The target is a DUF1508 domain-containing protein from Treponema sp., and the sequence used here may be just one domain of it. Its site is a patch of strands and loops, where hydrophobic side chains lie among charged ones.

Target sequence: MGKFVVSKAKTGVKFNLVAGNGEVVLTSQVYKTKATCKKGIASIQRIADSPVEDQTVAGYKAESKPKYELYLDKKKEYRFRLIARNGQIVGSGEGYKTRDACKNGIASIKKNADSQIVDETVEEKKAPAAKKVAKAPKAEKAAKPAKAAAPKAKACGRKCAKK

The starting design is a 79-residue minibinder: NEYLRRFFDRLYIDLQSDGMYESRRLAQGRIDALRAAQGKAERQRINDEYDALEDEVADYLHRLEDLHFEMRRLALAAA

The predicted pose of the binder on its target:
């Protein structure tokens, strides 16, 4: 079971798509607002099944946006980036040692694109905004991440303890 | 004009990709470190460390985005 984990940095908000095995398969750019960050998640969910432009193949066929670009980085690792229709990168993954491993990483994104959103930037219990509530996070927040498959060594627990 | 715009767009994508690669590496590193951590104090120390590192990467990415926006404006103005 995968999840989109929203987190806050000092200068912005980003998300990571974490697969069921706890591996971060994709991370976003850093958005200035949570609203644009969530739009980025929605974009991933909408375009996850886009074609793959494998730029590592001589004479490769250019694909139209949105697309995944599969390329070799300067360290000779295979990497991908998901390009939205407007040309922006909505997500990027790790470096892989083989082309097939990189393609499997893209497949993992497609498999997990419909995953739930876990917003680690929100202290539950503010004004009764429904989304911070039952949509999965409701009351037993301290318990829910543990049920969300204890995939979270600490995120929910730490936030709950912070209180 | 069009060539210049494409050039800056491709350059931005390449540089942004490197920053996002580092951001992902840090995110995974935090997960791995917290999984091995014992106790509240160690988890806090790990989070403080990774927060600082991720702040540096976030600053890089924001500066890159601002620069790209400015370069695109200049390229469109030259059209």
């Amino acid at each position: 079971m995968g999840k989109f984990v929203v987190s806050k940095a000092k200068t912005g908000v980003k998300f990571n798509l974490v697969a069921g095995n706890g591996e971060v398969v994709l991370t976003s750019q850093v958005y200035k607002t949570k609203a644009t960050c969530k739009k980025g998640i929605a974009s991933i969910q909408r375009i996850a099944d886009s074609p793959v432009e494998d730029q590592t193949v001589a004479g490769y066929k250019a694909e139209s946006k949105p697309k995944y670009e599969l390329y070799l980085d300067k360290k000779k690792e295979y990497r991908f980036r998901l390009i939205a229709r407007n040309g922006q990168i909505v997500g990027s993954g790790e470096g892989y040692k083989t082309r097939d491993a990189c393609k499997n990483g893209i497949a993992s994104i497609k498999k997990n694109a419909d995953s739930q959103i876990v917003d680690e930037t929100v202290e539950e219990k503010k004004a009764p905004a429904a989304k911070k509530v039952a949509k999965a996070p409701k009351a037993e927040k301290a318990a829910k991440p543990a049920k969300a498959a204890a995939p979270k060594a600490k995120a929910c627990g730490r936030k709950c303890a912070k209180k | 004009n069009e060539y210049l715009r494409r050039f800056f767009d491709r350059l931005y994508i390449d540089l942004q990709s490197d920053g996002m690669y580092e951001s992902r590496r840090l995110a995974q590193g935090r997960i791995d470190a917290l999984r091995a951590a014992q106790g509240k104090a160690e988890r806090q120390r790990i989070n403080d460390e990774y927060d600082a590192l991720e702040d540096e990467v976030a600053d890089y990415l924001h500066r890159l985005e601002d620069l790209h926006f400015e370069m695109r404006r200049l390229a469109l103005a030259a059209a």

The binder's first helix runs past target residues R79, R81, I89 and V24, while its second lies by K10, T11, K14 and V30. Every structure and outcome here is computed, and nothing has been measured. Each candidate is built on and compared with the best design so far, called the template.

Changing H to L at position 62, in the second helix, is predicted to improve binding. Histidine touched the target's T11 and V30 and hydrogen-bonded to the T11 backbone. Leucine gives up that bond but also reaches K32, and in the shifted pose the binder's L61 meets V30. Nonpolar packing seems worth more here than the bond. The edit joins the template.

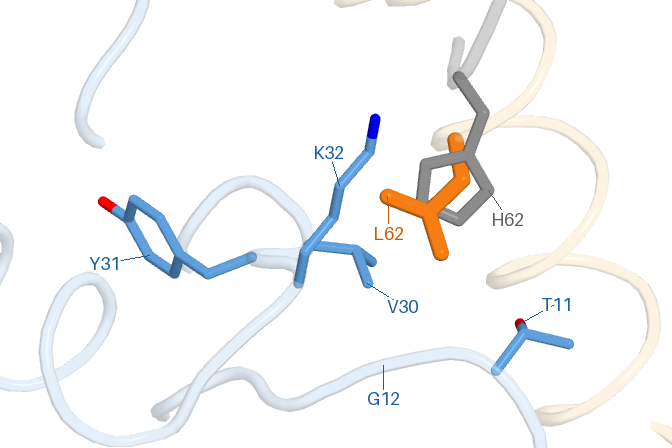
H to L at position 62, with the old side chain gray, the new one orange, and target residues including T11, V30 and K32 blue. Dashes in these pictures mark polar contacts in a single prediction; the text goes by what most predictions agree on, which may be fewer bonds.

Y to A at position 50, also in the second helix, is predicted to impair binding sharply. Neither residue holds a steady contact with the target, yet the pose moves. The contacts don't explain the loss, though the ring may support the binder's own fold.

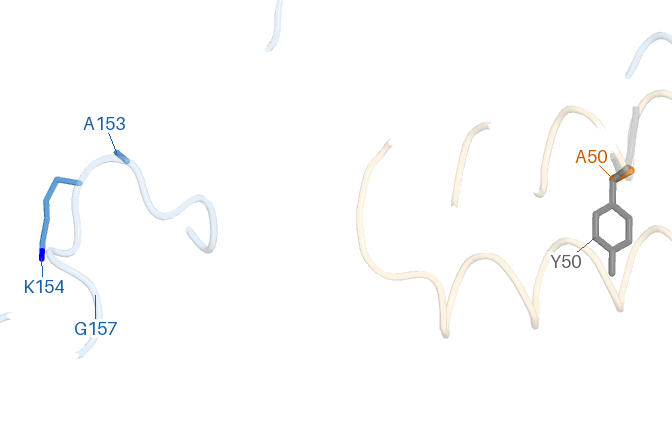
Y to A at position 50, with target residues A153, K154 and G157.

Combining Y to A at position 21, R to N at 35 and R to S at 45 gives a large predicted loss of binding. Tyrosine hydrogen-bonded to the target's E77 and lay against R79 and E94, whereas alanine only grazes R79. The binder's D18 also loses its salt bridge to R79. Positions 35 and 45 had little or no contact, so the missing ring is the likeliest cause, though it isn't tested alone.

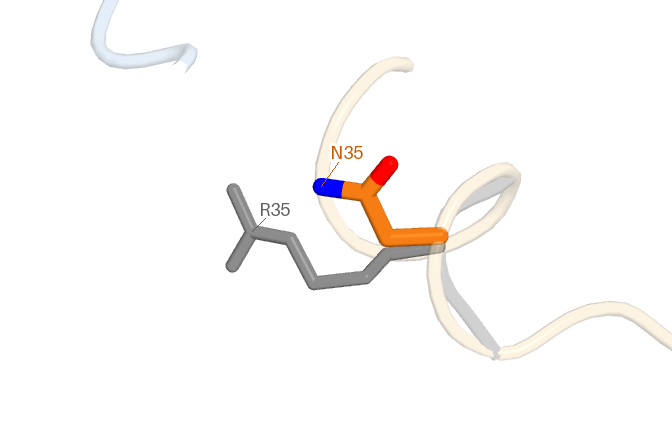
R to N at position 35, with the old binder laid onto the new pose and no target residue near enough to draw.

A to Y at position 36 leaves predicted binding about the same. The pose shifts, but neither side chain settles against the target, and the template is kept.

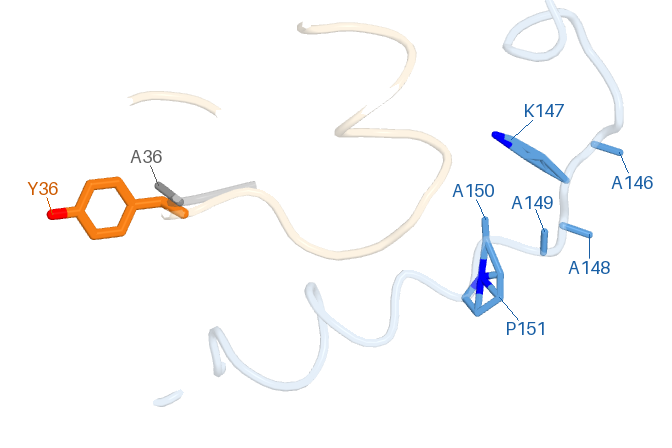
A to Y at position 36, with target residues A146 through P151.

The next candidate carries L to K at position 53, L to H at 62 and A to V at 75, and is predicted to impair binding badly. Histidine recovers its bond to the target's T11 but lets go of K32. The binder's L61 leaves V30, and its Y21 loses the bond to E77. Positions 53 and 75 make no lasting contact, which points to the histidine.

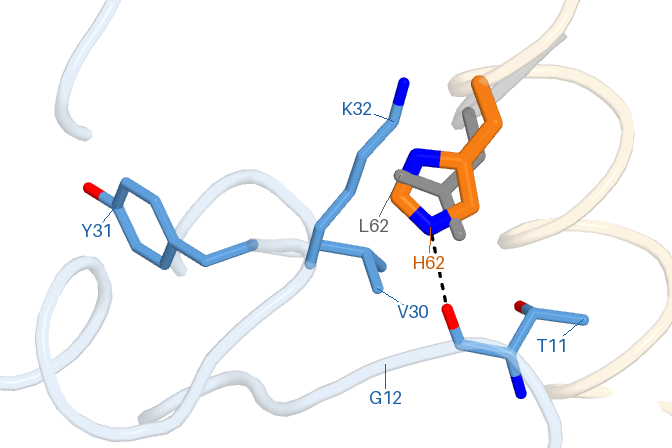
L to H at position 62, with target residues T11, V30 and K32.

With L to K at position 53, E to Q at 65 and A to V at 75, binding is predicted to improve. Glutamate only brushed the target's Q29 and Q88. Glutamine, whose amide can donate hydrogen bonds, bonds to Q29 and the V30 backbone. The binder's R24 also gains a salt bridge to the target's E23. Glutamine is a plausible source of the gain, but it is not isolated, and all three edits enter the template.

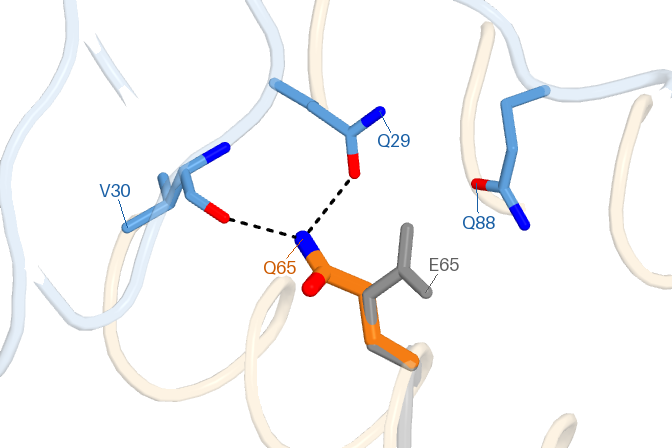
E to Q at position 65, with target residues Q29, V30 and Q88.

S to T at position 17, in the first helix, is predicted to impair binding severely. Serine hydrogen-bonded to the target's R81 and, through its own backbone, to R79. Threonine keeps the R81 bond and presses against that arginine, but the R79 bond goes, as does the bridge from binder R24 to target E23. There may be no room for an extra methyl group.

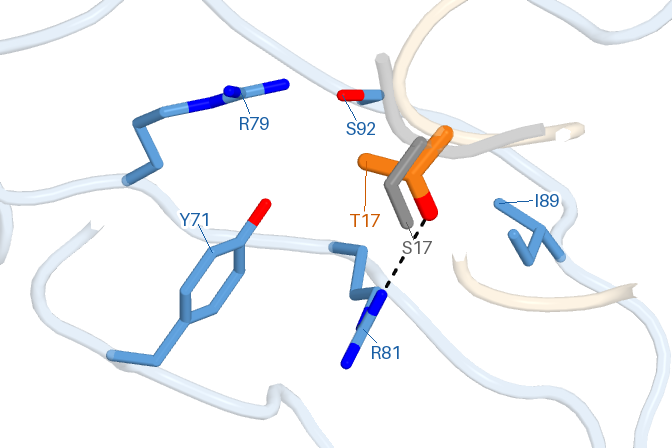
S to T at position 17, with target residues including Y71, R79 and R81.

Predicted binding hardly changes with L to Q at position 61. Both side chains rest on the target's V30, so this contact apparently tolerates a polar residue. The template keeps leucine.

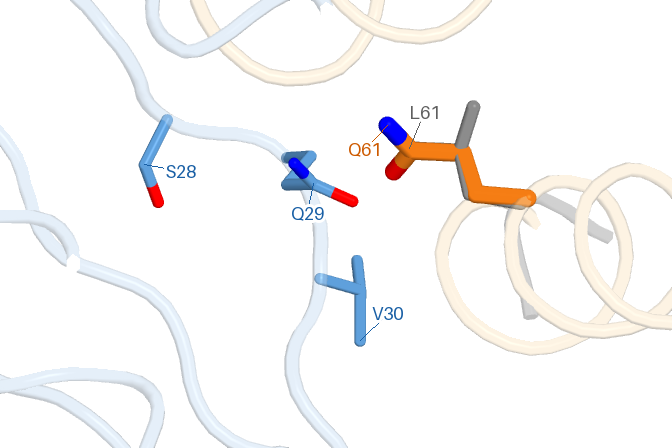
L to Q at position 61, with target residues S28, Q29 and V30.

L to W at position 62 brings a steep drop in predicted binding. Tryptophan trades the target's T11 for Y31, while the binder's A58 comes off V30 and its D66 loses a salt bridge to K32. The bulky ring probably keeps the second helix from seating well.

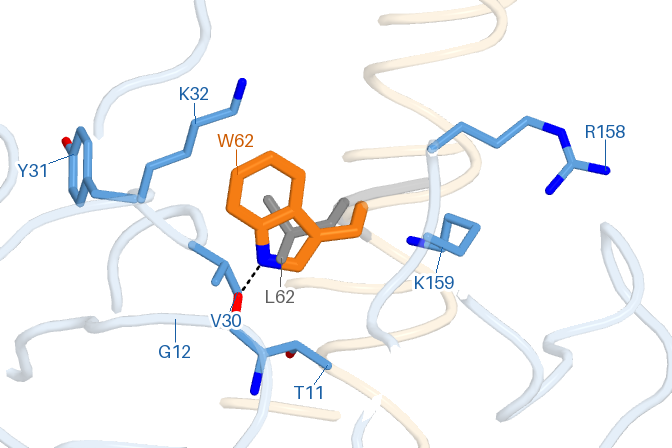
L to W at position 62, with the old binder laid onto the new pose and target residues including T11, V30, Y31 and K32.

Together, E to D at position 54, A to D at 58 and Q to E at 65 are predicted to impair binding. D54 preserves the salt bridge to the target's K14, and D58 adds its own while touching A9 and V30. E65, however, forfeits glutamine's bonds to Q29 and V30. The added charge pairing may not repay that loss, or acids may sit poorly beside the nonpolar V30.

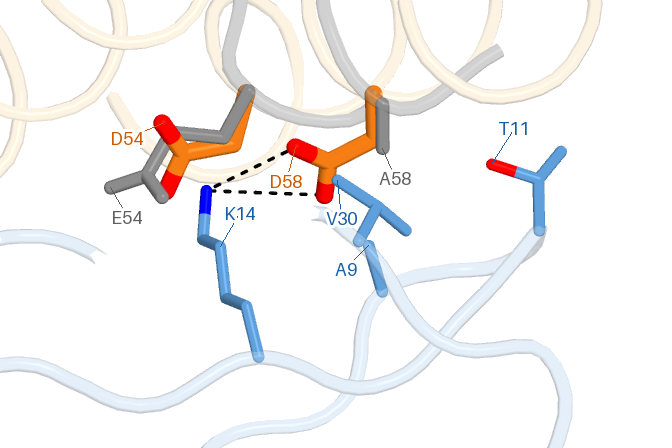
A to D at position 58 and E to D at 54, with target residues A9, T11, K14 and V30.

A candidate with M to Q at position 20, R to K at 35 and L to F at 62 is also predicted to impair binding. Glutamine stays in methionine's place by the target's S28 and I89, adding hydrogen bonds to I89 and S92 but losing touch with Q29. Phenylalanine keeps leucine's partners, yet the binder's A58 leaves V30 and its Q65 no longer bonds to Q29. K35 has no steady partner. Either a polar residue at 20 or extra bulk at 62 could be responsible.

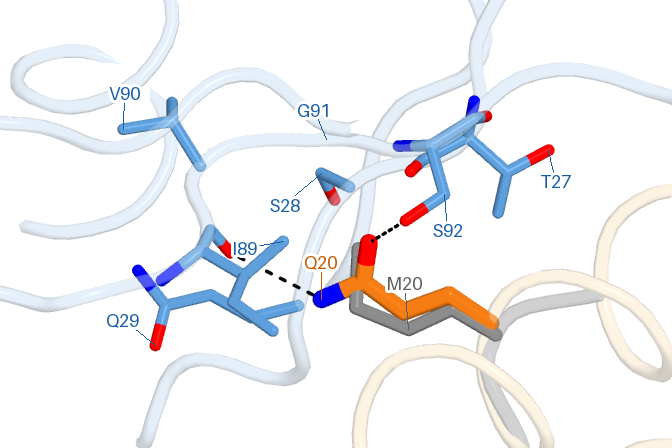
M to Q at position 20, with target residues including S28, Q29, I89 and S92.

S to F at position 17, R to Q at 24 and E to Y at 54 are predicted to impair binding greatly. No reliable pose emerges, so new contacts can't be read. The edits put a ring where even threonine fared badly, and remove the charges that paired with the target's E23, E94 and K14.

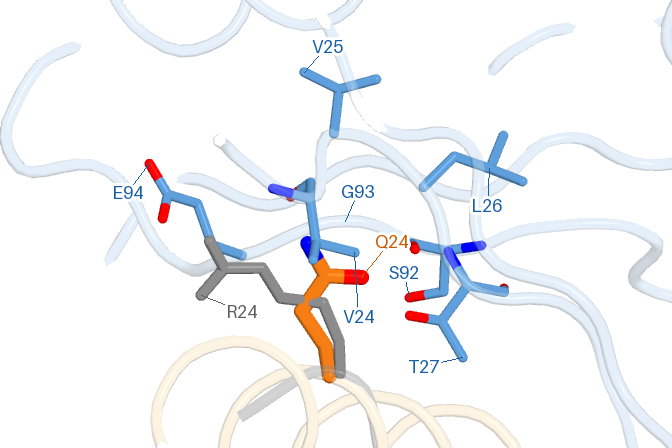
R to Q at position 24, with the variant laid onto the template's pose and target residues including V24, T27 and E94.

Predicted binding falls a long way with Y to L at position 21, A to V at 27 and L to F at 62. Leucine still touches the target's R79, but it has no hydroxyl for E77 and misses E94. Valine merely skims K14, and phenylalanine spreads onto G12 and Y31. The cause can't be separated, though the result fits the earlier loss without the binder's Y21.

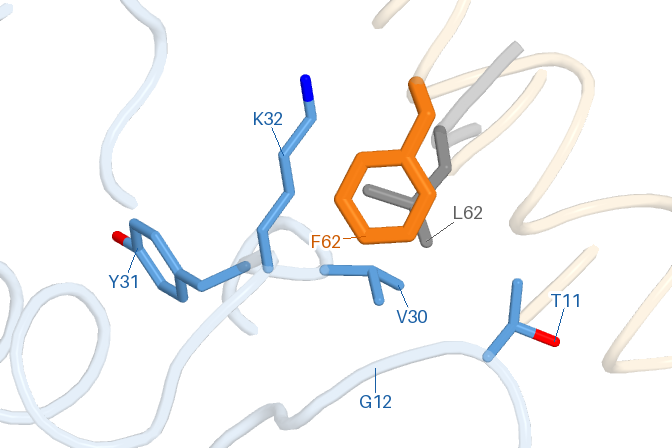
L to F at position 62, with target residues T11, G12, V30, Y31 and K32.

D to K at position 14, S to K at 17 and A to Q at 58 are predicted to impair binding heavily, and the complex has no dependable pose. The binder's D14 and S17 both engaged the target's R81, so lysines there would likely be repelled. What glutamine does beside the target's V30 is unknown.

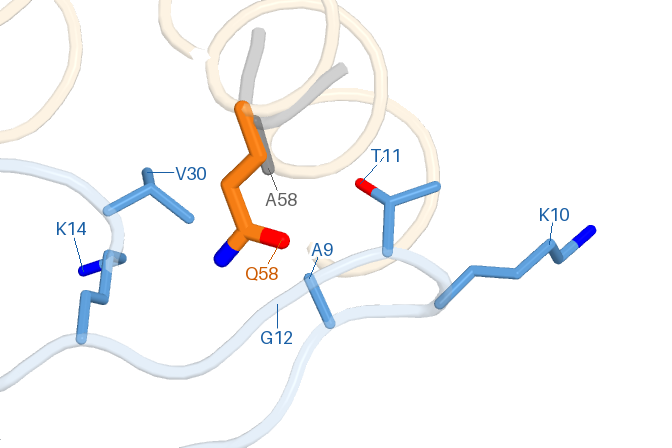
A to Q at position 58, with the variant laid onto the template's pose and target residues including A9, K14 and V30.

The set of S to A at position 17, S to V at 23 and L to M at 62 yields much weaker predicted binding, again with an uncertain pose. Alanine lacks a hydroxyl to offer the target's R81, which suggests that small size is not enough at 17. The other edits, near the target's T27 and V30 respectively, may also contribute.

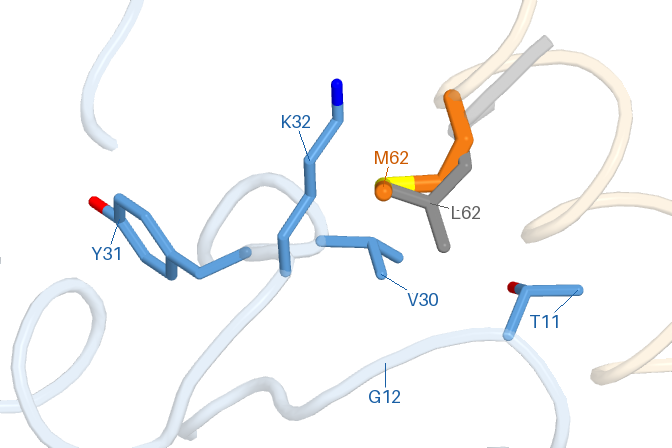
L to M at position 62, with target residues including T11, V30 and K32.

On its own, M to F at position 20 is predicted to impair binding. The ring keeps methionine's contacts and adds the target's T27, but its neighbors suffer: binder Q16 leaves I89, D18 loses its bridge to R79, and Y21 its bond to E77. A rigid ring may nudge the first helix out of place.

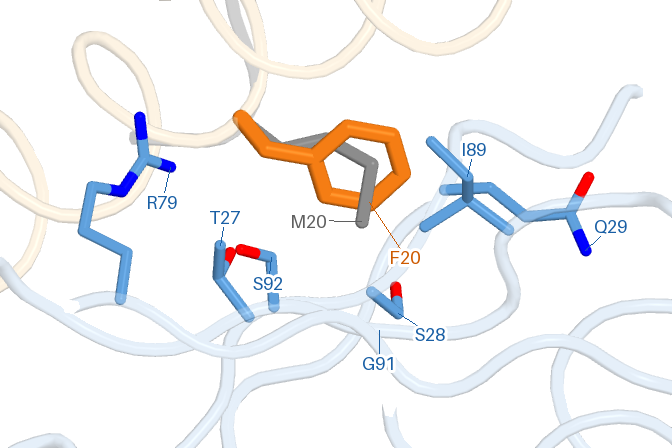
M to F at position 20, with target residues including T27, S28, R79 and I89.

F to I at position 8, M to I at 20 and Q to W at 44 are predicted to improve binding. Isoleucine at 20 nestles against the target's T27, S28, Q29 and I89, giving up G91 and S92. A compact hydrophobic side chain may fit better here, although positions 8 and 44, which lack steady target contacts, could help indirectly. The bridge from binder R24 to target E23 disappears, so it seems dispensable. All three edits are kept.

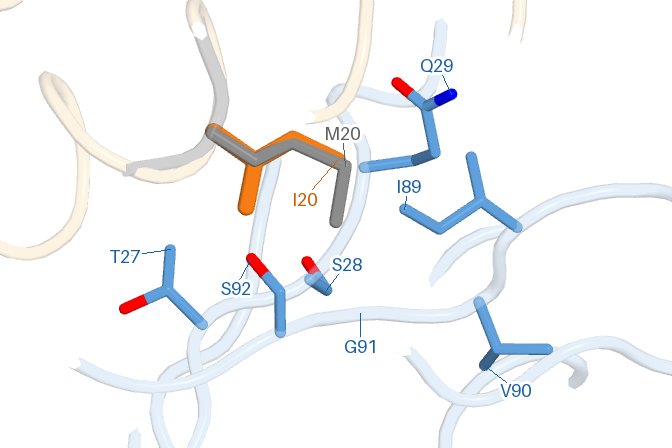
M to I at position 20, with target residues including T27, S28, Q29 and I89.

This candidate is the best overall, with a confidently modelled interface and far better predicted binding than the start. It carries I8, I20, W44, K53, L62, Q65 and V75.

Final sequence: NEYLRRFIDRLYIDLQSDGIYESRRLAQGRIDALRAAQGKAERWRINDEYDAKEDEVADYLLRLQDLHFEMRRLVLAAA

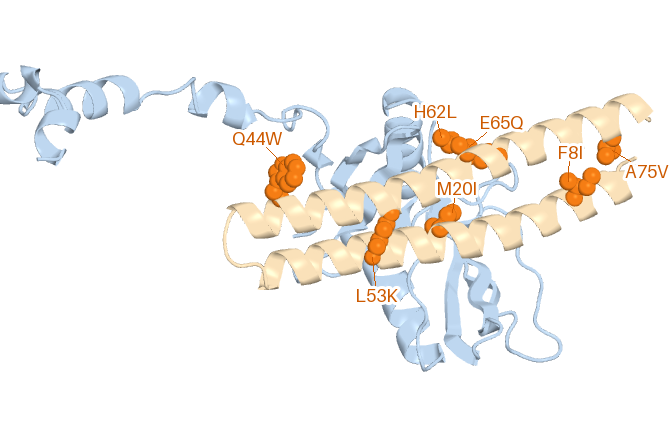
The final complex, with the target pale blue, the binder pale orange, and side chains that differ from the start as orange spheres.

On the first helix, the predictions favor acids at 14 and 18 facing the target's R81 and R79, with serine between them at 17. They favor a nonpolar, nonaromatic residue at 20 against I89, tyrosine at 21 reaching E77, and arginine at 24 pairing with E94. On the second helix, they favor leucine at 62 over the target's T11, V30 and K32, and glutamine at 65 bonding to Q29 and the V30 backbone. An acid at 54 pairs with the target's K14, and 61 accepts leucine or glutamine.

The same predictions argue against rings at binder positions 20 and 62, against replacing S17, and against lysines facing the target's arginines. They also favor keeping the binder's Y50, even though it makes no steady contact with the target. The evidence is firmest for positions 17, 20, 50 and 62, where edits were tried alone. Most of the other preferences rest on combined edits or modelled contacts.